An isoleucine near the C-terminal end of the target, a ribbon-helix-helix CopG domain-containing protein from Cyanophyceae, sat cupped by the phenylalanine, alanine and leucine side chains of an 89-residue minibinder. The binder's two helices covered this nonpolar patch and reached on toward a charged region of the target. A model that predicts structures supplied every complex described here and judged every change in binding, and nothing was measured at the bench.

Target sequence: MTGKTLSAHVDMETSERITALSKRENRSKSQIASTAIKLCSILPPNAWSALLQLTNVASKSQWLEISQDITRVLLHHQYQLAQKRIAENIDQELLNSLETEDDILSASIKLTGNV

Starting binder: SEEEEIEAEALVLMELAGIALVMFTLQKGIKEAKEKIEEKKAEGEEGKDEVAFNEGILKFFEEELEEYEKGFRKRARKLLAMLRARRAQ

Here is the predicted structure of the unmutated complex.
């Protein structure tokens, strides 16, 4: 056993969201929480100061905007991680098979399945 | 050269696949947001704050998806033009 157990009290809304994520991802609540803590633990101190200030004063609409900004960042990195595998599956034969926009959409969707 | 043209076409298709990945993720998010809204509406007054939050998420995903669809179609037409030009040589 090389890890440490941490505990935190969360409000009911947060608890419900974690429970939903646990079911959606088929991961324990502990695994979901651990992922969130790992991400936050690499933030530099000035980002932590900002986060703590937001916890005290931010409105629900500000938290929604923050959630949207984080979502864009995560989707961007998800795309970047997939690029090498996508590129490896593109060859001249595939390109020569494309005649319509529907062909291109179908090929694009197929290429994502190898990510 | 022909080899350079094929490499450029492959790059555009790689970009299109990346956009499709984001579109797929947004479509799944839209479906999930709609399901959550219906679930929280069934709770009446107790769920109203979560309805409002998820309606904001839904609008965000729908707006993002529309922009990615525009970008996809534009690049798909560009790729077709490149393919047709190379095939005509």
């Amino acid at each position: 056993m090389t890890g440490k157990t941490l505990s935190a009290h969360v409000d009911m809304e947060t608890s419900e969201r974690i429970t939903a994520l646990s079911k959606r991802e088929n991961r324990s609540k502990s695994q979901i929480a651990s992922t969130a803590i790992k991400l936050c633990s690499i933030l530099p101190p000035n980002a932590w100061s900002a986060l703590l200030q937001l916890t005290n004063v931010a409105s629900k609409s500000q938290w929604l905007e923050i959630s949207q900004d984080i979502t864009r960042v995560l989707l961007h990195h998800q795309y970047q991680l997939a690029q090498k595998r996508i590129a490896e599956n593109i060859d001249q034969e595939l390109l020569n098979s494309l005649e319509t926009e529907d062909d291109i959409l179908s090929a694009s969707i197929k290429l994502t399945g190898n990510v | 050269s022909e080899e350079e043209e094929i490499e450029a076409e492959a790059l555009v298709l790689m970009e299109l696949a990346g956009i499709a990945l984001v579109m797929f993720t947004l479509q799944k998010g839209i479906k999930e947001a709609k399901e959550k809204i219906e679930e929280k509406k069934a709770e009446g007054e107790e769920g109203k704050d979560e309805v409002a939050f998820n309606e904001g998420i839904l609008k965000f995903f729908e707006e993002e998806l529309e922009e990615y669809e525009k970008g996809f179609r534009k690049r798909a037409r560009k790729l077709l033009a490149m393919l047709r030009a190379r095939r005509a040589q």

Each mutant was made from the parent, the best design so far, and its changes were carried forward only if it improved on that parent.

## Mutant D49A

Asp49, on the binder's second helix, formed a salt bridge with target Lys60. Replacing it with alanine was predicted to be neutral. Ala49 only grazed the lysine, while binder Phe53 gained a contact with target Arg17. The bridge was probably worth little, as is common for ion pairs exposed to water.

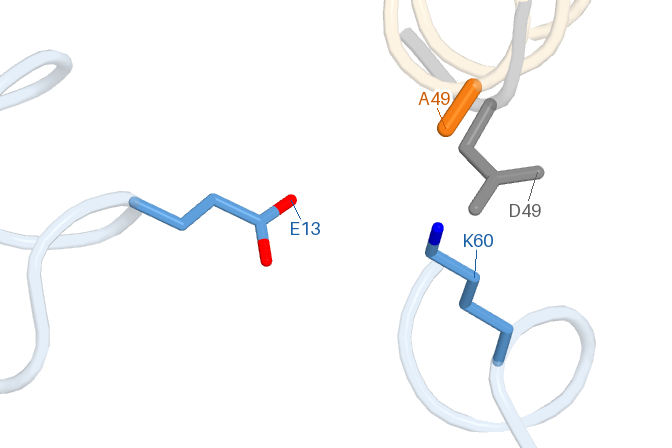
D49A beside target Glu13 and Lys60, with the old side chain in gray, the new one in orange and target residues in blue. Only one of the repeated predictions is pictured each time, with dashes for its possible hydrogen bonds; the text goes by what most predictions agree on, which may be fewer bonds.

## Mutant A17S+K40H

On the binder's first helix, Ala17 nestled among target Ile86, Ser108 and Leu111, whereas Lys40 had no lasting partner. Predicted affinity fell. Ser17 kept the same neighbors, and new contacts elsewhere did not make up the loss. A hydroxyl may have been costly to bury in such largely nonpolar surroundings, although K40H could have shared the blame.

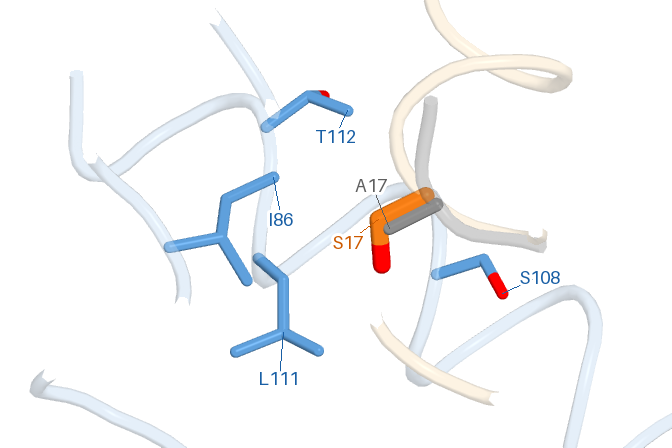
A17S among target Ile86, Ser108, Leu111 and Thr112.

## Mutant K36A+D49I

These changes removed binder Lys36, which made no stable contact, and the bridge from Asp49 to target Lys60. Predicted affinity held steady. Ala36 brushed target Arg24, and Ile49 brushed target Glu13. Position 49 again appeared to need no charge.

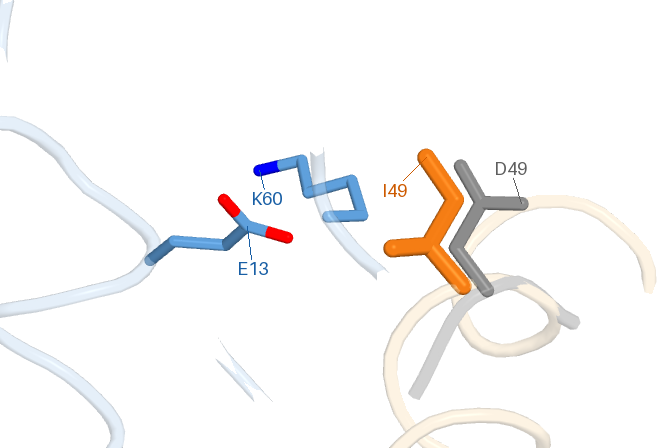
D49I with target Glu13 and Lys60.

## Mutant E2V+R77E

Binder Glu2 lay at the fringe of target Gln92, and binder Arg77 formed a salt bridge with target Glu101. The mutant was predicted to be neutral. Neither new residue engaged the target, though binder Leu16 settled against target Ile104. Glu77 presumably stayed far enough from the target's carboxylate to escape repulsion.

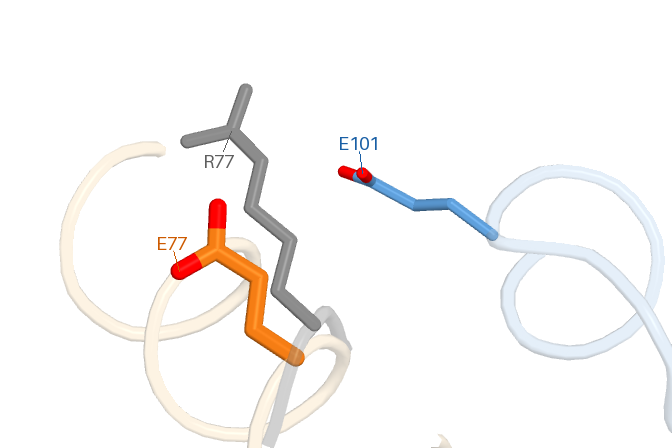
R77E with target Glu101.

## Mutant A17Q+K40Y

Binder Ala17, enclosed by target Ile86, Ser108 and Leu111, became glutamine, and the unpaired Lys40 became tyrosine. Together they were predicted to be deleterious. Gln17 exchanged Ser108 for target Thr112, and binder Leu13 lost its contact with target Leu95. Since both a small and a large polar residue had fared poorly, the site probably disfavored polarity. Both mutants also removed Lys40, however, so the cause was not isolated.

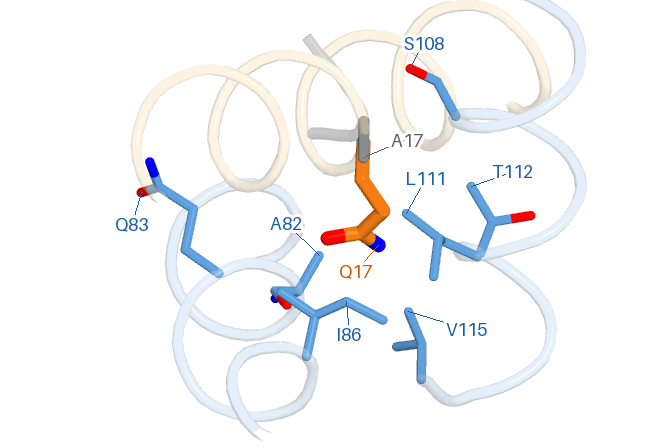
A17Q among target residues including Ile86, Ser108, Leu111 and Thr112.

## Mutant L16S+G18F

Binder Leu16 only skimmed target Ile104 and Ser108, as Gly18 did target Tyr79 and Ile86. The changes left predicted affinity about where it was. Ser16 remained marginal, but Phe18 rested against target Leu75, His76 and Tyr79. Meanwhile, binder Leu13 lost target Leu94 and Leu95, and binder Ala17 lost Ile86. The ring seemed to gain its packing at the expense of packing earlier in the helix.

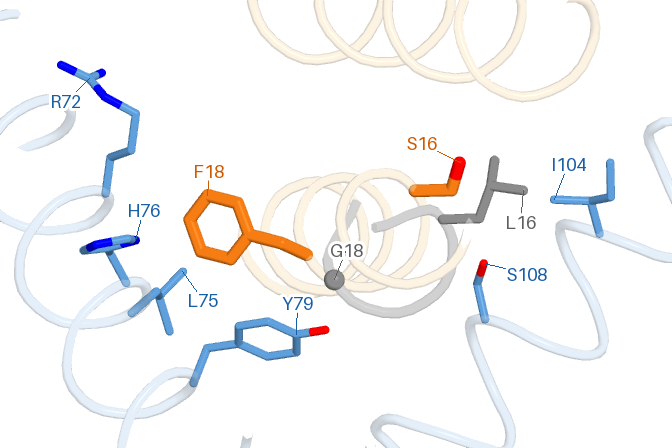
L16S+G18F with target Leu75, His76, Tyr79, Ile104 and Ser108.

## Mutant I57M

Ile57, on the binder's second helix, leaned on target Leu64. With methionine in its place, predicted affinity rose, and the mutant became the parent. Met57 kept the Leu64 contact, and hydrogen bonds appeared from the backbone of binder Gly56 to target Gln68 and from binder Thr25 to target Gln78. A flexible, unbranched side chain may have let the helices seat more closely.

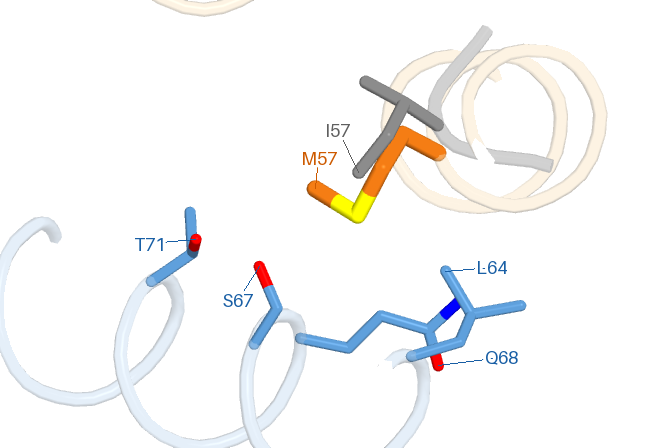
I57M with target Leu64, Ser67, Gln68 and Thr71.

## Mutant E50D

Binder Glu50 paired with target Arg17 while lying near the like charge of target Glu13. Shortening it was predicted to be neutral. Asp50 retained both the attraction and the repulsion, which suggested that side-chain length mattered little here.

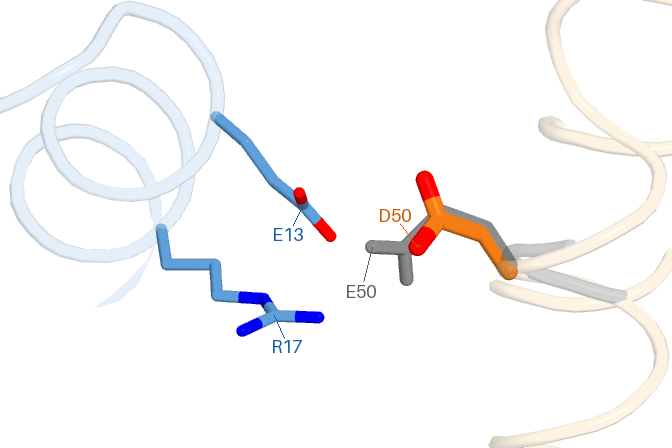
E50D with target Glu13 and Arg17.

## Mutant G18F+E32R

Binder Gly18 was in glancing contact with target Tyr79, Ala82 and Ile86, and binder Glu32 lay against target Arg24 in a salt bridge. Predicted affinity fell sharply. Arg32 now placed a positive charge beside Arg24. Phe18 met Tyr79, but binder Ala17, Ile19 and Val22 lost contacts with target Ser108, Tyr79 and Leu75, respectively. Because G18F had been tolerated alongside L16S, repulsion between the arginines was the likelier cause, though the ring may have contributed.

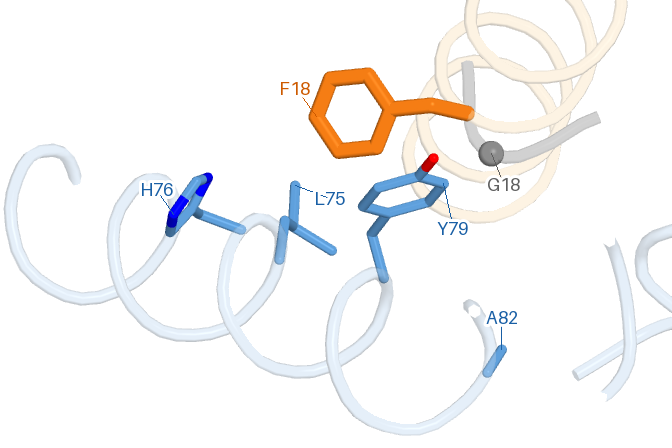
G18F with target Leu75, His76, Tyr79 and Ala82.

## Mutant F24Q+K36I

Neither Phe24 nor Lys36 of the binder's first helix had a settled contact with the target. The double change was predicted to be beneficial and was carried forward with I57M. Gln24 formed a hydrogen bond to target Thr112, Ile36 lay against target Arg24, and binder Glu39 gained a salt bridge to that arginine. Two idle positions had apparently been put to use, but the gain could not be divided between them.

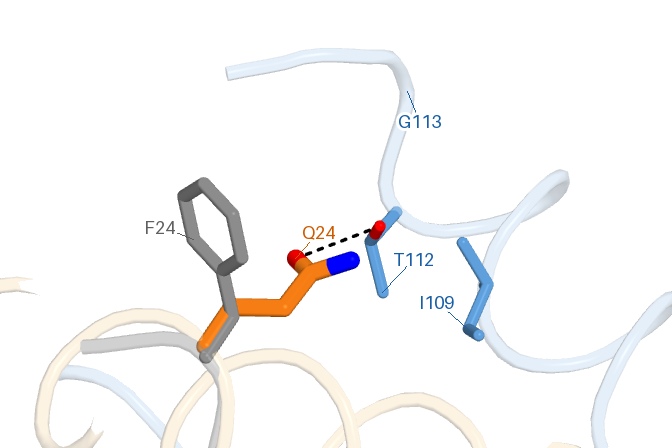
F24Q with target Ile109, Thr112 and Gly113.

## Mutant L21N

Binder Leu21 was in contact with target Gln78 and Thr112. Asparagine made no appreciable difference to predicted affinity. It kept both neighbors, added target Ala82, and formed hydrogen bonds to target Gln78 and Asn114. In this partly polar site, the new bonds plausibly just repaid the loss of hydrophobic surface.

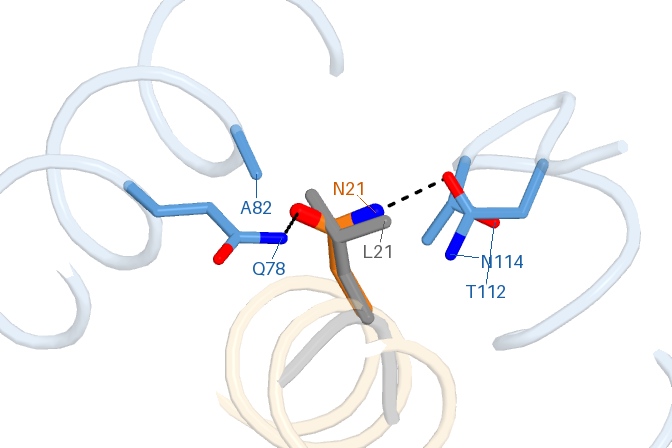
L21N with target Gln78, Ala82, Thr112 and Asn114.

## Mutant M14F+L83M

Binder Met14 lay across target Gln83 and Ala87, and binder Leu83 against target Leu95 and Leu98. This mutant was predicted to be deleterious. Phe14 contacted target Ile86, Ala87 and Ile90, Met83 kept only Leu98, and binder Ala17 lost target Ser108. A rigid ring may have propped the first helix away from the target, or the reduced packing at position 83 may have been responsible.

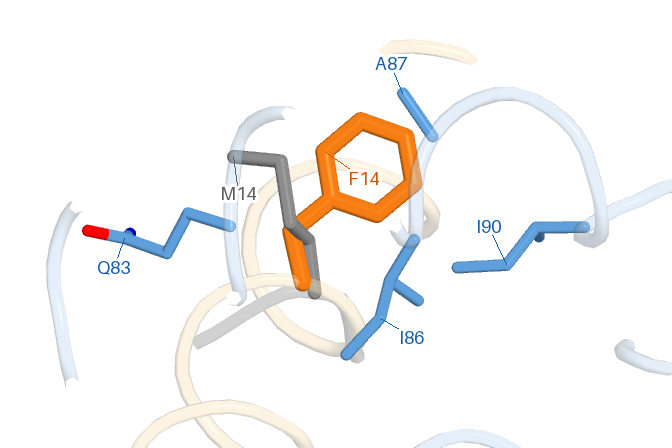
M14F with target Gln83, Ile86, Ala87 and Ile90.

## Mutant E15Q

Binder Glu15 scarcely reached target Tyr79 and Gln83. Removing its charge was predicted to be neutral. Gln15 touched the same residues just as lightly, and with no salt bridge at stake, acid and amide seemed interchangeable.

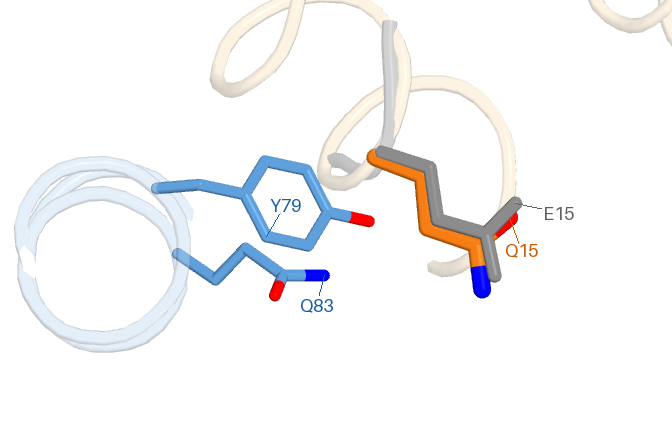
E15Q with target Tyr79 and Gln83.

## Mutant E15Q+A20V

The same change at the peripheral Glu15 was combined with enlargement of binder Ala20, which sat on target Ser108. Predicted affinity was essentially unchanged. Val20 reached target Ile109 and Thr112 instead, and Gln15 only grazed target Tyr79. Binder Leu21 lost target Gln78 and Thr112, so the added bulk probably redistributed packing without improving it.

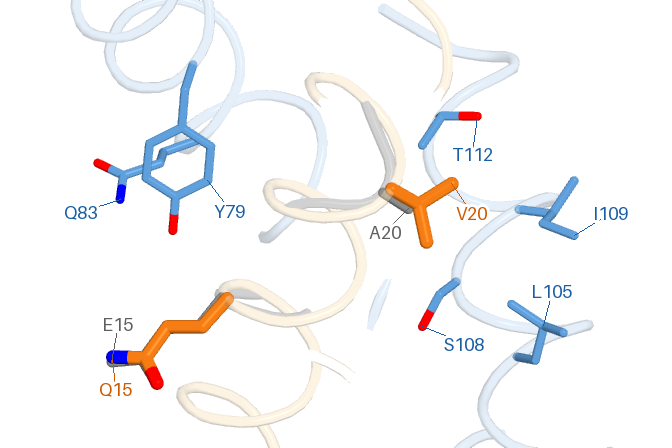
E15Q+A20V with target Tyr79, Gln83, Ser108, Ile109 and Thr112.

## Mutant M14A+E32D

Binder Met14 spanned target Gln83 and Ala87. In this parent, binder Glu32 rested on target Arg24, close to the like charge of target Glu25. When both side chains were shortened, predicted affinity rose, giving a new parent. Asp32 kept the same neighbors, and Ala14 retained only Ala87. Along the binder's first helix, Ala10, Glu15 and Gln24 gained packing against target Ile90, Gln83 and Thr112, respectively. Less bulk at position 14 may have let the helix lie closer, in keeping with the loss in the Phe14 mutant, but a contribution from E32D could not be excluded.

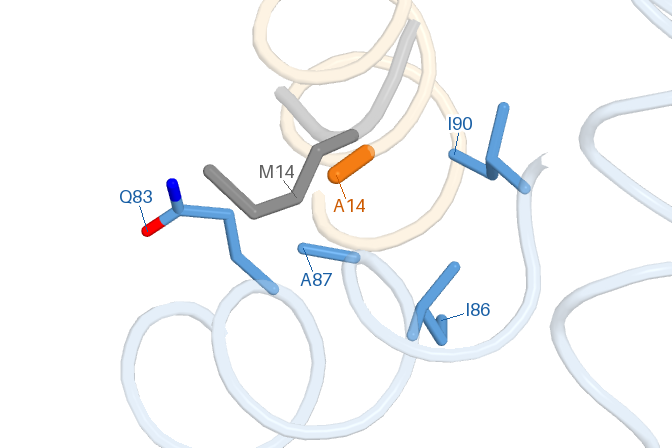
M14A with target Gln83, Ile86, Ala87 and Ile90.

## Mutant L21N+E66K

Binder Leu21 now touched target Gln78, Thr112 and Val115, while binder Glu66 had no regular partner. The pair of changes was predicted to be neutral. Asn21 formed a hydrogen bond to Gln78 and lay against target Ala82 and Thr112, and Lys66 stayed uninvolved. As before, polar bonding appeared to substitute evenly for nonpolar packing.

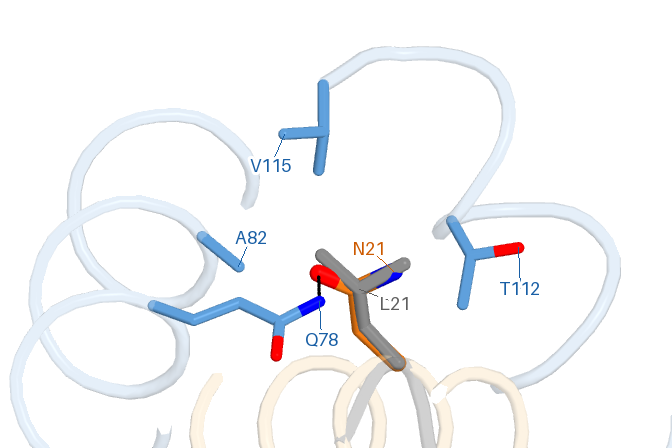
L21N with target Gln78, Ala82, Thr112 and Val115.

## Mutant L16I+L80R

Binder Leu16 lay just within reach of target Ile104 and Ser108, and binder Leu80 covered target Glu99, Thr100 and Ile104. Predicted affinity neither rose nor fell appreciably. Ile16 made firmer contact with Ile104, whereas Arg80 kept only Thr100 and formed no salt bridge with the nearby glutamates. Packing gained on Ile104 from one helix may have offset what was lost from the other.

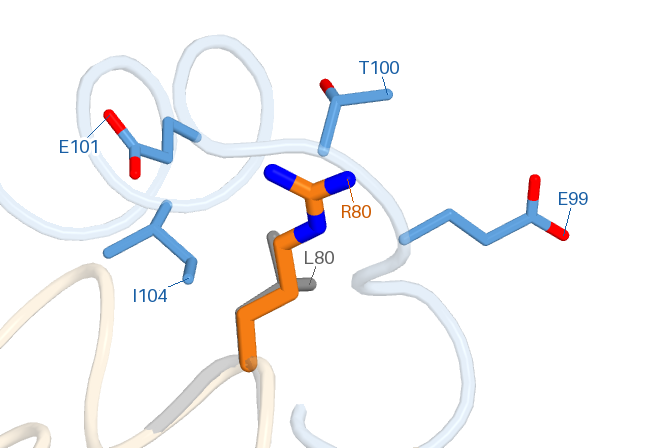
L80R with target Glu99, Thr100, Glu101 and Ile104.

## What the predictions favored

The best design was the starting binder with M14A+F24Q+E32D+K36I+I57M. Its predicted affinity was far higher than that of the start, and its interface was modelled with confidence.

Final binder: SEEEEIEAEALVLAELAGIALVMQTLQKGIKDAKEIIEEKKAEGEEGKDEVAFNEGMLKFFEEELEEYEKGFRKRARKLLAMLRARRAQ

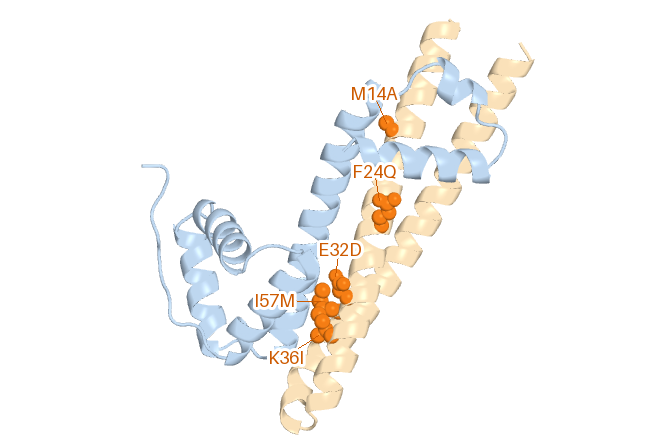
The final complex, with the target in pale blue, the binder in pale orange and the side chains that differ from the start as orange spheres.

Nonpolar packing made up the core of the modelled interface. On the binder's first helix, Ala10, Leu13, Ala14 and Ala17 covered the target surface around Ile86, Ala87, Ile90 and Leu111, while Ile19, Val22 and Leu26 met target Leu75 and Tyr79. On the second, Phe53, Met57 and Phe60 followed the target from Leu64 to Arg72, and Leu79, Leu80 and Leu83 covered it from Leu95 to Ile104. At the margins, binder Gln24 and Thr25 formed hydrogen bonds to target Thr112 and Gln78, and binder Arg84 and Arg87 bonded to the target backbone.

The predictions favored methionine over isoleucine at binder position 57, the only gain traced to a single change. On the evidence of paired changes, they also favored alanine at positions 14 and 17, a hydrogen-bonding side chain at 24, and an acidic face toward target Arg24, supplied by binder Asp32, Glu35 and Glu39. Ile36 arrived with a gain but kept no steady contact in the final complex. Position 21 accepted leucine or asparagine, and the salt bridges from 49 and 77 appeared dispensable. The features to avoid, by the same predictions, were a polar residue at 17, a bulky ring at 14 together with loss of Leu83, and above all a positive charge at 32, facing the target's Arg24.